Substitutions in a 78-residue minibinder against an SMI1/KNR4 family protein

The target is an SMI1/KNR4 family protein from Brevibacillus.

Target sequence: MFHLAESSEALNVLTEKYKFVIPDDFHSFLSQYRKAVLFQHSHFGGGYDILSVEGVVDYWKSYSIDAPYYPIIWSSHSIGSICVNQEQVGSENGYLTWIDSMDPENPIDLNLSFTDWLVKLIECDGKEFWLES

Starting binder sequence: MSRHAVDLLKVVAMRKISGEIGDLARDFAAAVEADDRPAIERVLERLLAAKESSGRRGQRYAKVAIGQVQLHLRSLDQ

Computed backbone of the complex, before any changes:
């Protein structure tokens, strides 16, 4: 479920207060939508949250996620986050990294942008494809 | 019930977390159900202490529990 954006000014919190580098495709998402919940299973209540501006900050603080990462997607399936690696924004090979909340010292590079991740998630019918290979 | 409590109880069940951290996760869920913020804050304090006294595996479980408790508390402050 996609929730429409209420104000475009919320993005300034990330860039001005927290100095986060925001990838263009994720910036475009947040300019149109406040947040989204994808592939929510009724039996277990699990799913993927594409985080709002507030959600990004809340998860970043609550899990003490270290530079260069900040979270943009939370998985209730595996209790971890897909993060922007700020050092890789603008690279040809994507910028997303998985951080398992129970094993944060072993990040997994997805080599995908936010858009690439979303397309592949849909193609894989919501499976955590980055954890199965 | 708070999504953060649901996610934590899921981790407890999936990882078969027992002992103090498992008990505190259930105390968190009960305190959320009762809308008892002081009880939630006491759970957080106990989790922080349990993290300091735990080995590597227990520290990871405590960190996840602390994260979910803090997320819930932040939602109440908005």
């Amino acid at each position: 479920m996609f929730h429409l954006a209420e104000s475009s000014e919320a993005l300034n919190v990330l860039t001005e207060k927290y100095k986060f580098v925001i990838p263009d495709d994720f910036h475009s998402f947040l300019s149109q939508y406040r947040k989204a919940v994808l592939f929510q299973h009724s039996h277990f209540g699990g799913g993927y949250d594409i985080l709002s501006v507030e959600g990004v900050v809340d998860y970043w603080k609550s899990y003490s996620i270290d530079a260069p990462y900040y979270p943009i997607i939370w998985s209730s399936h595996s209790i971890g986050s897909i993060c922007v690696n700020q050092e890789q924004v603008g690279s040809e090979n994507g910028y997303l990294t998985w951080i398992d909340s129970m094993d944060p010292e072993n990040p997994i590079d997805l080599n995908l942008s936010f858009t690439d991740w979303l397309v592949k998630l849909i193609e894989c019918d919501g499976k955590e494809f980055w954890l199965e290979s | 019930m708070s999504r953060h409590a649901v996610d934590l109880l899921k981790v407890v069940a999936m990882r078969k977390i027992s002992g103090e951290i498992g008990d505190l996760a259930r105390d968190f869920a009960a305190a959320v159900e009762a809308d008892d913020r002081p009880a939630i804050e006491r759970v957080l304090e106990r989790l922080l202490a349990a993290k300091e006294s735990s080995g590597r595996r227990g520290q990871r479980y405590a960190k996840v529990a602390i994260g979910q408790v803090q997320l819930h508390l932040r939602s109440l402050d908005q």

Every structure and every outcome below was computed, and none was measured in the laboratory.

The first mutant carried K10M. Lys10 sits in the binder's first helix, where its side chain hydrogen-bonded to the backbone of the target's Phe44 and Ser76. The calculation neither favored nor disfavored the change, and the starting design was kept. Met10 made only slight contact with Phe44. Methionine cannot replace those hydrogen bonds, so they probably counted for little in the prediction.

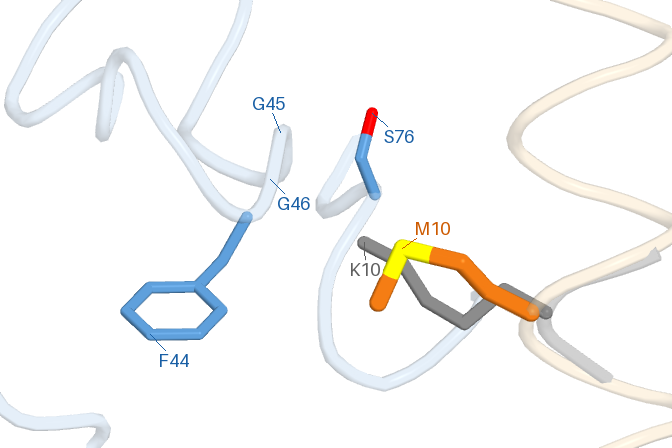
Close-up of K10M, with the old side chain in gray, the new one in orange and the target's Phe44, Gly45, Gly46 and Ser76 in blue. These views use one predicted model apiece and draw its polar contacts as dashes; only those that persist from model to model count as bonds in the text.

The next mutant was G67F. Gly67, in the binder's fourth helix, has no side chain and came only lightly near the target's Ser62 and Tyr63. The substitution was disfavored by the calculation and was not carried forward. The model could not place the mutant on the target with confidence, so there are no new contacts to read. A likely reason is size: a large ring was put where there had been only a hydrogen.

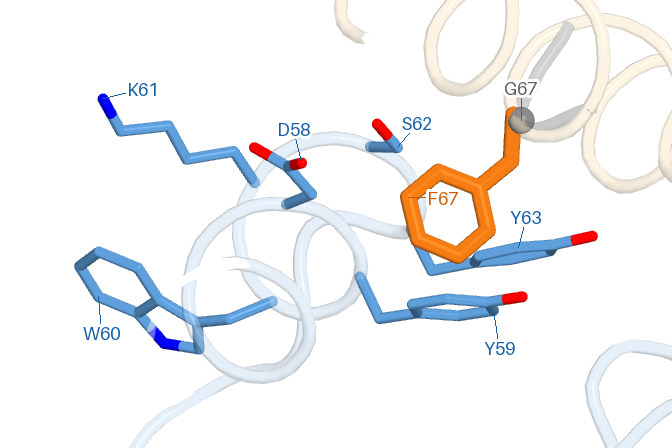
Close-up of G67F, laid onto the earlier design's pose, with the target's Asp58, Tyr59, Trp60, Lys61, Ser62 and Tyr63.

L71H came next. Leu71, also in the fourth helix, packed against the target's Asp58, Tyr59 and Ser62. With histidine there, the mutant was a far poorer predicted binder, and Leu71 stayed. No reliable arrangement of the complex came out of the model. Histidine is more polar than leucine, which probably suits this packed position badly.

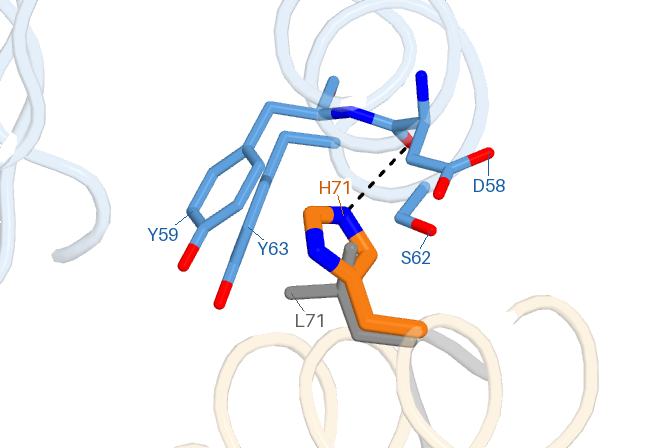
Close-up of L71H, with the target's Asp58, Tyr59, Ser62 and Tyr63.

In the D7A mutant, the residue replaced was Asp7 of the first helix, which hydrogen-bonded to the target's Trp74 and Ser76 and also packed against Ser76 and Ile79. The modelled interaction got weaker, and Asp7 was retained. The predicted pose was too uncertain to show what Ala7 would touch. Alanine's short, nonpolar side chain cannot make those hydrogen bonds, and their loss is the likeliest explanation.

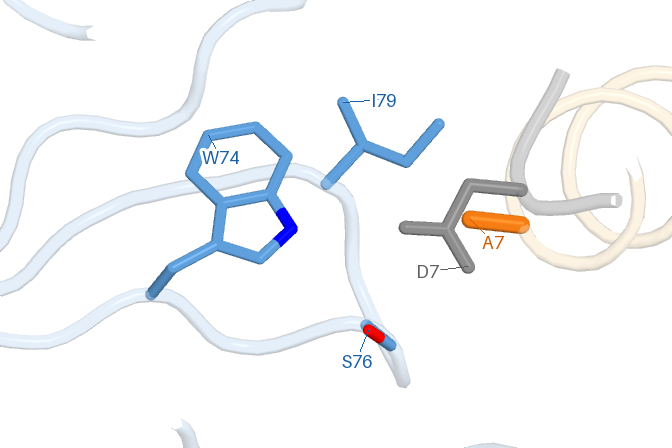
Close-up of D7A, with the target's Trp74, Ser76 and Ile79.

L71I returned to the leucine that packed on the target's Asp58, Tyr59 and Ser62. This mutant was less likely to bind, by the model, though the drop was smaller than with histidine, and the best design so far did not change. Again the complex was not placed confidently. Isoleucine is as greasy as leucine but branches closer to the backbone, so shape may matter here as well as polarity.

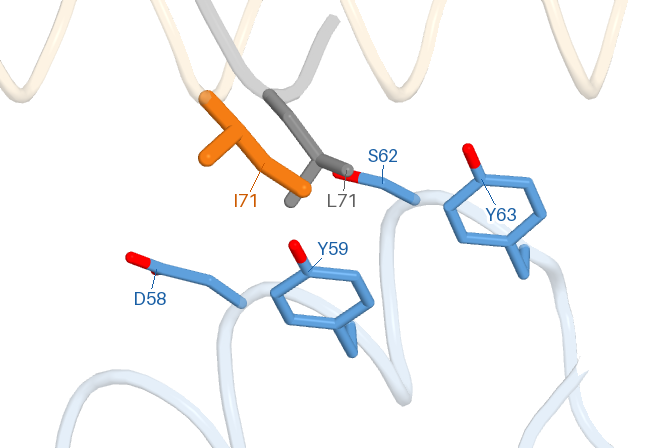
Close-up of L71I, with the target's Asp58, Tyr59, Ser62 and Tyr63.

The R60Y mutant altered the fourth helix where Arg60 packed on the target's Met102 and formed a salt bridge with its Glu105. The calculation strongly disfavored tyrosine, and Arg60 was kept. The model offered no dependable pose. Tyrosine could still pack on a methionine, but it has no positive charge to pair with Glu105, and that is probably what was missed.

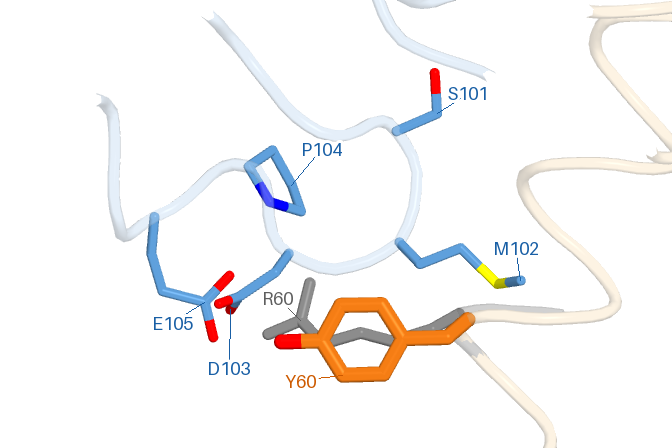
Close-up of R60Y, laid onto the earlier design's pose, with the target's Ser101, Met102, Asp103, Pro104 and Glu105.

R60K tested the same arginine, with its contacts to the target's Met102 and Glu105, against another positively charged residue. This mutant was predicted to bind about as well as the best design so far, which was left as it was. Lys60 formed salt bridges with the target's Asp103 and Glu105. Keeping the positive charge seems to have been enough to hold the prediction level.

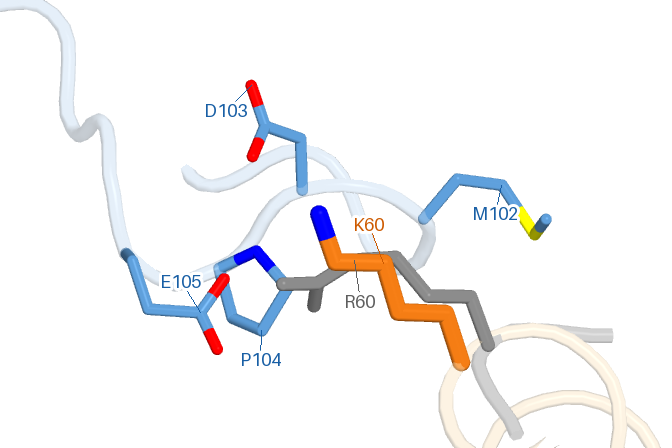
Close-up of R60K, with the target's Met102, Asp103, Pro104 and Glu105.

R74E reversed a charge in the fourth helix. Arg74 packed on the target's Asp58 and Lys61 and hydrogen-bonded to Ser62, although its own positive charge lay close to that of Lys61. The mutant was a much poorer predicted binder and was set aside. It had no trustworthy pose. Glutamate might have been expected to suit Lys61, but it would also bring a negative charge near Asp58, and that repulsion may have weighed more.

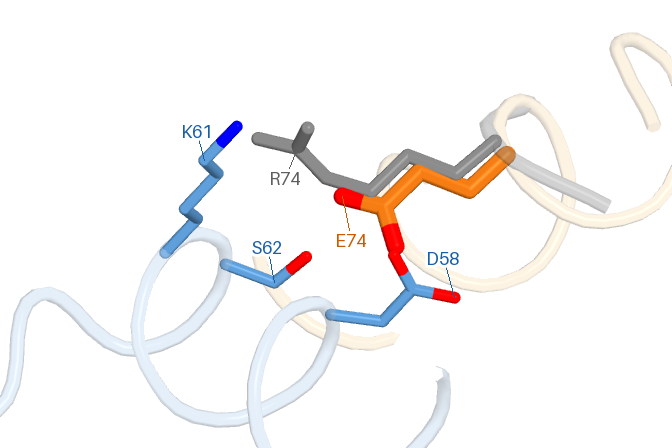
Close-up of R74E, laid onto the earlier design's pose, with the target's Asp58, Lys61 and Ser62.

The Q68A mutant shortened a side chain in the fourth helix: Gln68 had hydrogen-bonded to the target's Tyr63. The substitution was favored by the calculation, and Q68A was carried forward into the best design so far. Ala68 made only marginal contact with Tyr63. One possible reason is that the smaller, nonpolar alanine avoids the cost of burying a polar group, a cost the single hydrogen bond may not have repaid.

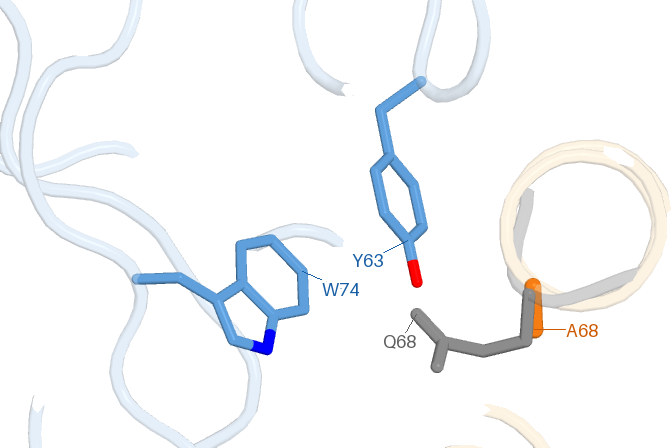
Close-up of Q68A, with the target's Tyr63 and Trp74.

Q78R, made on top of Q68A, changed the last residue of the binder, in a loop after the fourth helix. Gln78 hydrogen-bonded to the target's Asp58. With arginine the modelled interaction got stronger, and Q78R joined Q68A in the best design so far. Arg78 formed a salt bridge with Asp58 and packed on Glu54. A positive charge beside two acidic residues is a plausible source of the gain.

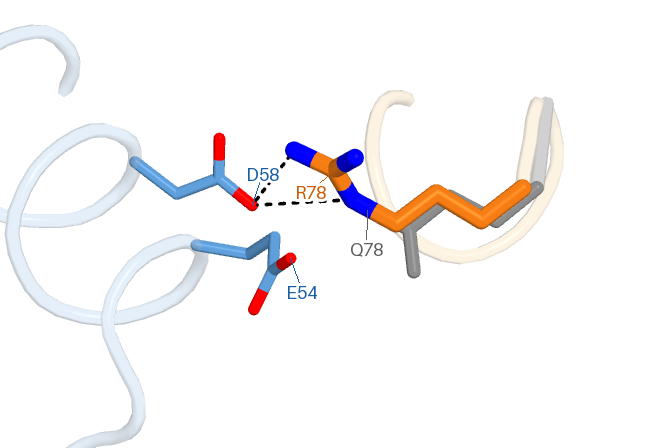
Close-up of Q78R, with the target's Glu54 and Asp58.

G67L put a different side chain on the glycine that lay lightly against the target's Ser62 and Tyr63. It was heavily disfavored by the calculation, so Gly67 remained. As with phenylalanine, the model did not settle on a confident pose. Leucine is smaller than phenylalanine but still much bulkier than glycine, which again points to a lack of room.

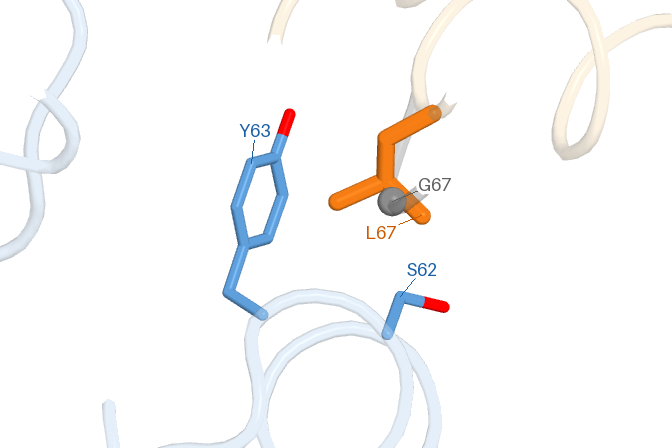
Close-up of G67L, with the target's Ser62 and Tyr63.

The R78Y mutant replaced the newly adopted arginine, which packed on the target's Glu54 and paired with Asp58. Tyrosine made a poorer predicted binder, and Arg78 stayed in place. Tyr78 still hydrogen-bonded to Asp58 and packed on it, but the salt bridge and the contact with Glu54 were gone. The loss of positive charge near these acids fits the result.

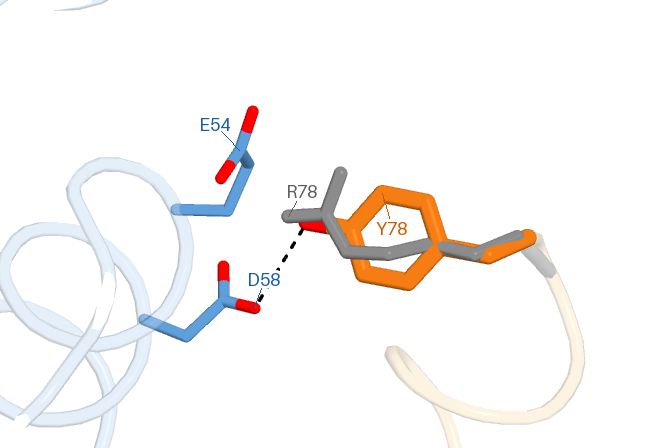
Close-up of R78Y, with the target's Glu54 and Asp58.

H4F changed a residue near the start of the first helix. His4 only grazed the target's Tyr59. By the model, the phenylalanine mutant was less likely to bind, and it was not adopted. Phe4 touched Tyr59 just as slightly as His4 had, so the contacts do not explain the decline.

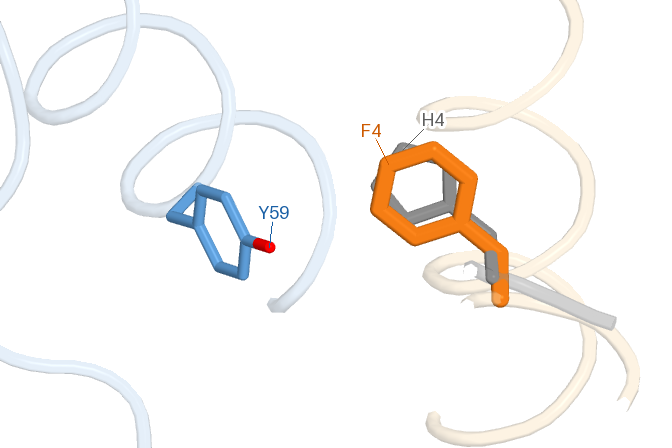
Close-up of H4F, with the target's Tyr59.

G67M tried a slender, flexible side chain at the glycine bordering the target's Ser62 and Tyr63. The prediction fell sharply, and the best design so far kept its glycine. Once more there was no pose firm enough to interpret. Even a flexible chain is far larger than glycine's hydrogen, so crowding remains the simplest inference.

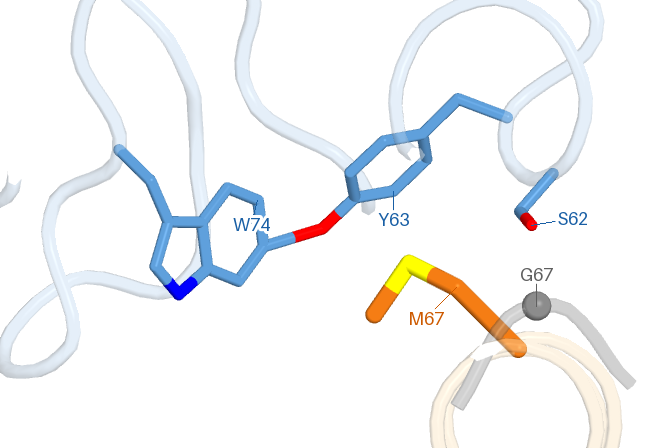
Close-up of G67M, with the target's Ser62, Tyr63 and Trp74.

L71M was the next substitution at the packed position in the fourth helix. In the best design so far, Leu71 lay against the target's Asp58, Tyr59, Ser62 and Tyr63. The mutant was a far better predicted binder, and L71M was carried forward with Q68A and Q78R. Met71 packed on the same four residues, while the binder's Gln70 newly packed on Ser62. Methionine's longer, flexible, nonpolar chain may fit better, but so similar a set of contacts does not account for the size of the gain.

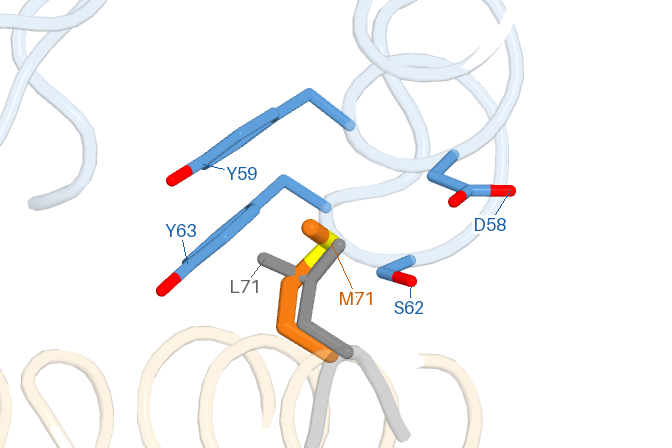
Close-up of L71M, with the target's Asp58, Tyr59, Ser62 and Tyr63.

R74I removed the charge from Arg74, which still packed on the target's Asp58 and Lys61 and hydrogen-bonded to Ser62. The calculation put this mutant level with the best design so far, which was not altered. Ile74 packed on Asp58 alone. Losing the hydrogen bond may have been offset by no longer holding a positive charge close to Lys61.

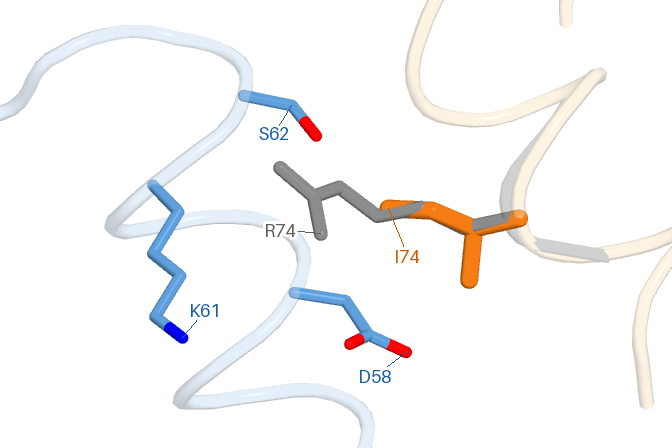
Close-up of R74I, with the target's Asp58, Lys61 and Ser62.

R60K was then repeated in the improved background, where Arg60 formed a salt bridge with the target's Glu105. The outcome was again essentially unchanged in the prediction, and arginine was kept. Lys60 formed the same salt bridge, which probably explains why the two were interchangeable.

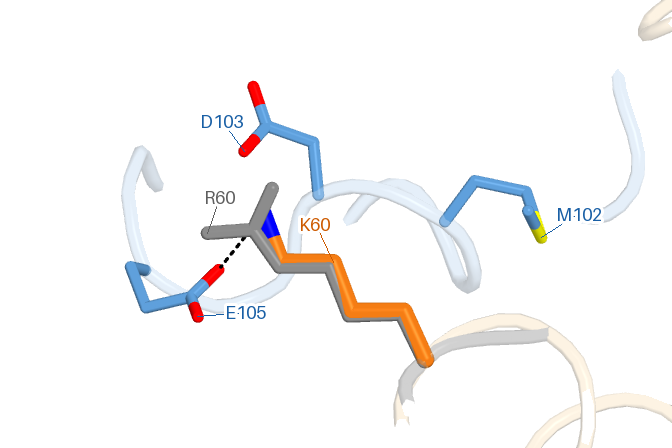
Close-up of R60K in the later background, with the target's Met102, Asp103 and Glu105.

The R15Y mutant changed the first helix at Arg15, which paired with the target's Asp100 and packed on Met102. Tyrosine was favored by the calculation, and R15Y was added to the best design so far. Tyr15 kept the packing on Met102 but gave up the salt bridge. Nearby, the binder's Arg60 left Glu105, hydrogen-bonded to the backbone of Ser101 and packed on Met102 and Pro104, while Lys10 lost its packing on Ile79. An aromatic ring against methionine may be worth more here than the charge pair, though the shift of Arg60 could also have contributed.

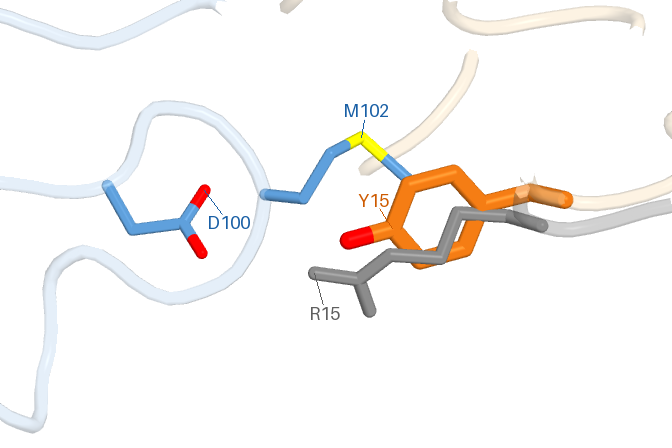
Close-up of R15Y, with the target's Asp100 and Met102.

M71R replaced the methionine that packed on the target's Asp58, Tyr59, Ser62 and Tyr63. This mutant was a far poorer predicted binder, and Met71 was retained. The model gave no confident pose for it. Arginine is also long and flexible, so its charge is the likely problem, even with Asp58 close by.

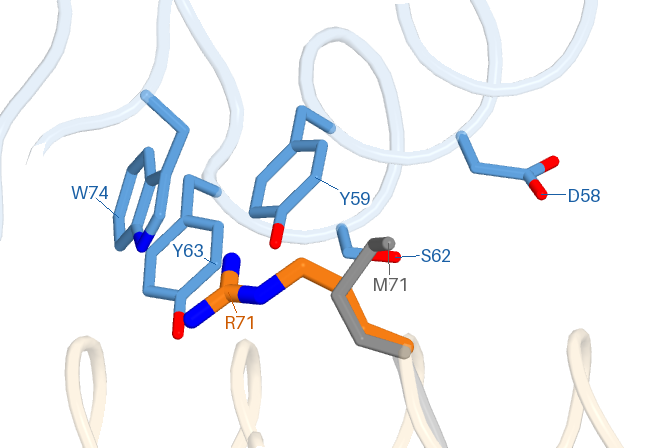
Close-up of M71R, laid onto the earlier design's pose, with the target's Asp58, Tyr59, Ser62, Tyr63 and Trp74.

The best design overall therefore carries Q68A, Q78R, L71M and R15Y, and it is a far better predicted binder than the starting design.

Final binder sequence: MSRHAVDLLKVVAMYKISGEIGDLARDFAAAVEADDRPAIERVLERLLAAKESSGRRGQRYAKVAIGAVQMHLRSLDR

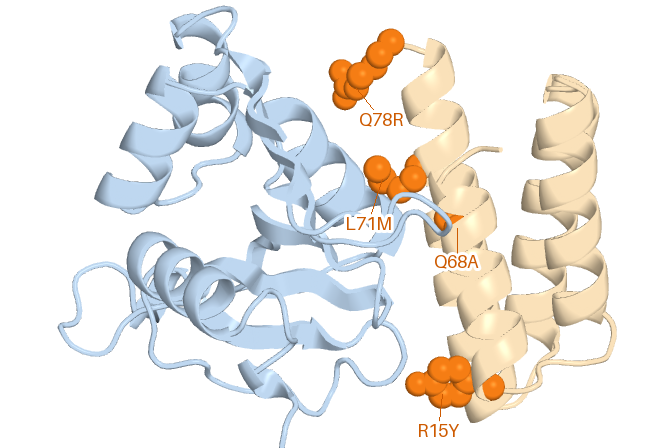
The whole final complex, with the target in pale blue, the binder in pale orange and the side chains that differ from the start as orange spheres.

Taken together, the predictions favor a binder that lays its first and fourth helices on this target. Position 71 matters most among those tested: it faces Asp58, Tyr59, Ser62 and Tyr63 and wants a nonpolar, unbranched, flexible chain. Methionine did best and leucine came next, while isoleucine, histidine and arginine all did worse. Position 67 should stay glycine, since all three larger nonpolar residues failed there; small or polar ones were not tried. At position 68, alanine was preferred to glutamine.

Charge matters at the edges. Position 78 favors arginine, near Glu54 and Asp58. Position 60 accepts arginine or lysine but not tyrosine, although the role of Glu105 is less certain now that Arg60 has moved away from it in the final model. Position 74 tolerates arginine or isoleucine, and a negative charge there is best avoided. In the first helix, Asp7 is worth keeping for Trp74 and Ser76, and tyrosine suits position 15 against Met102. Lys10 appears replaceable, at least by methionine in the starting design, and phenylalanine is best avoided at position 4 for reasons the contacts leave open. Arg3, Val11, Tyr61 and Val64 also touch the target in the final model, but they were never varied, so their importance is untested.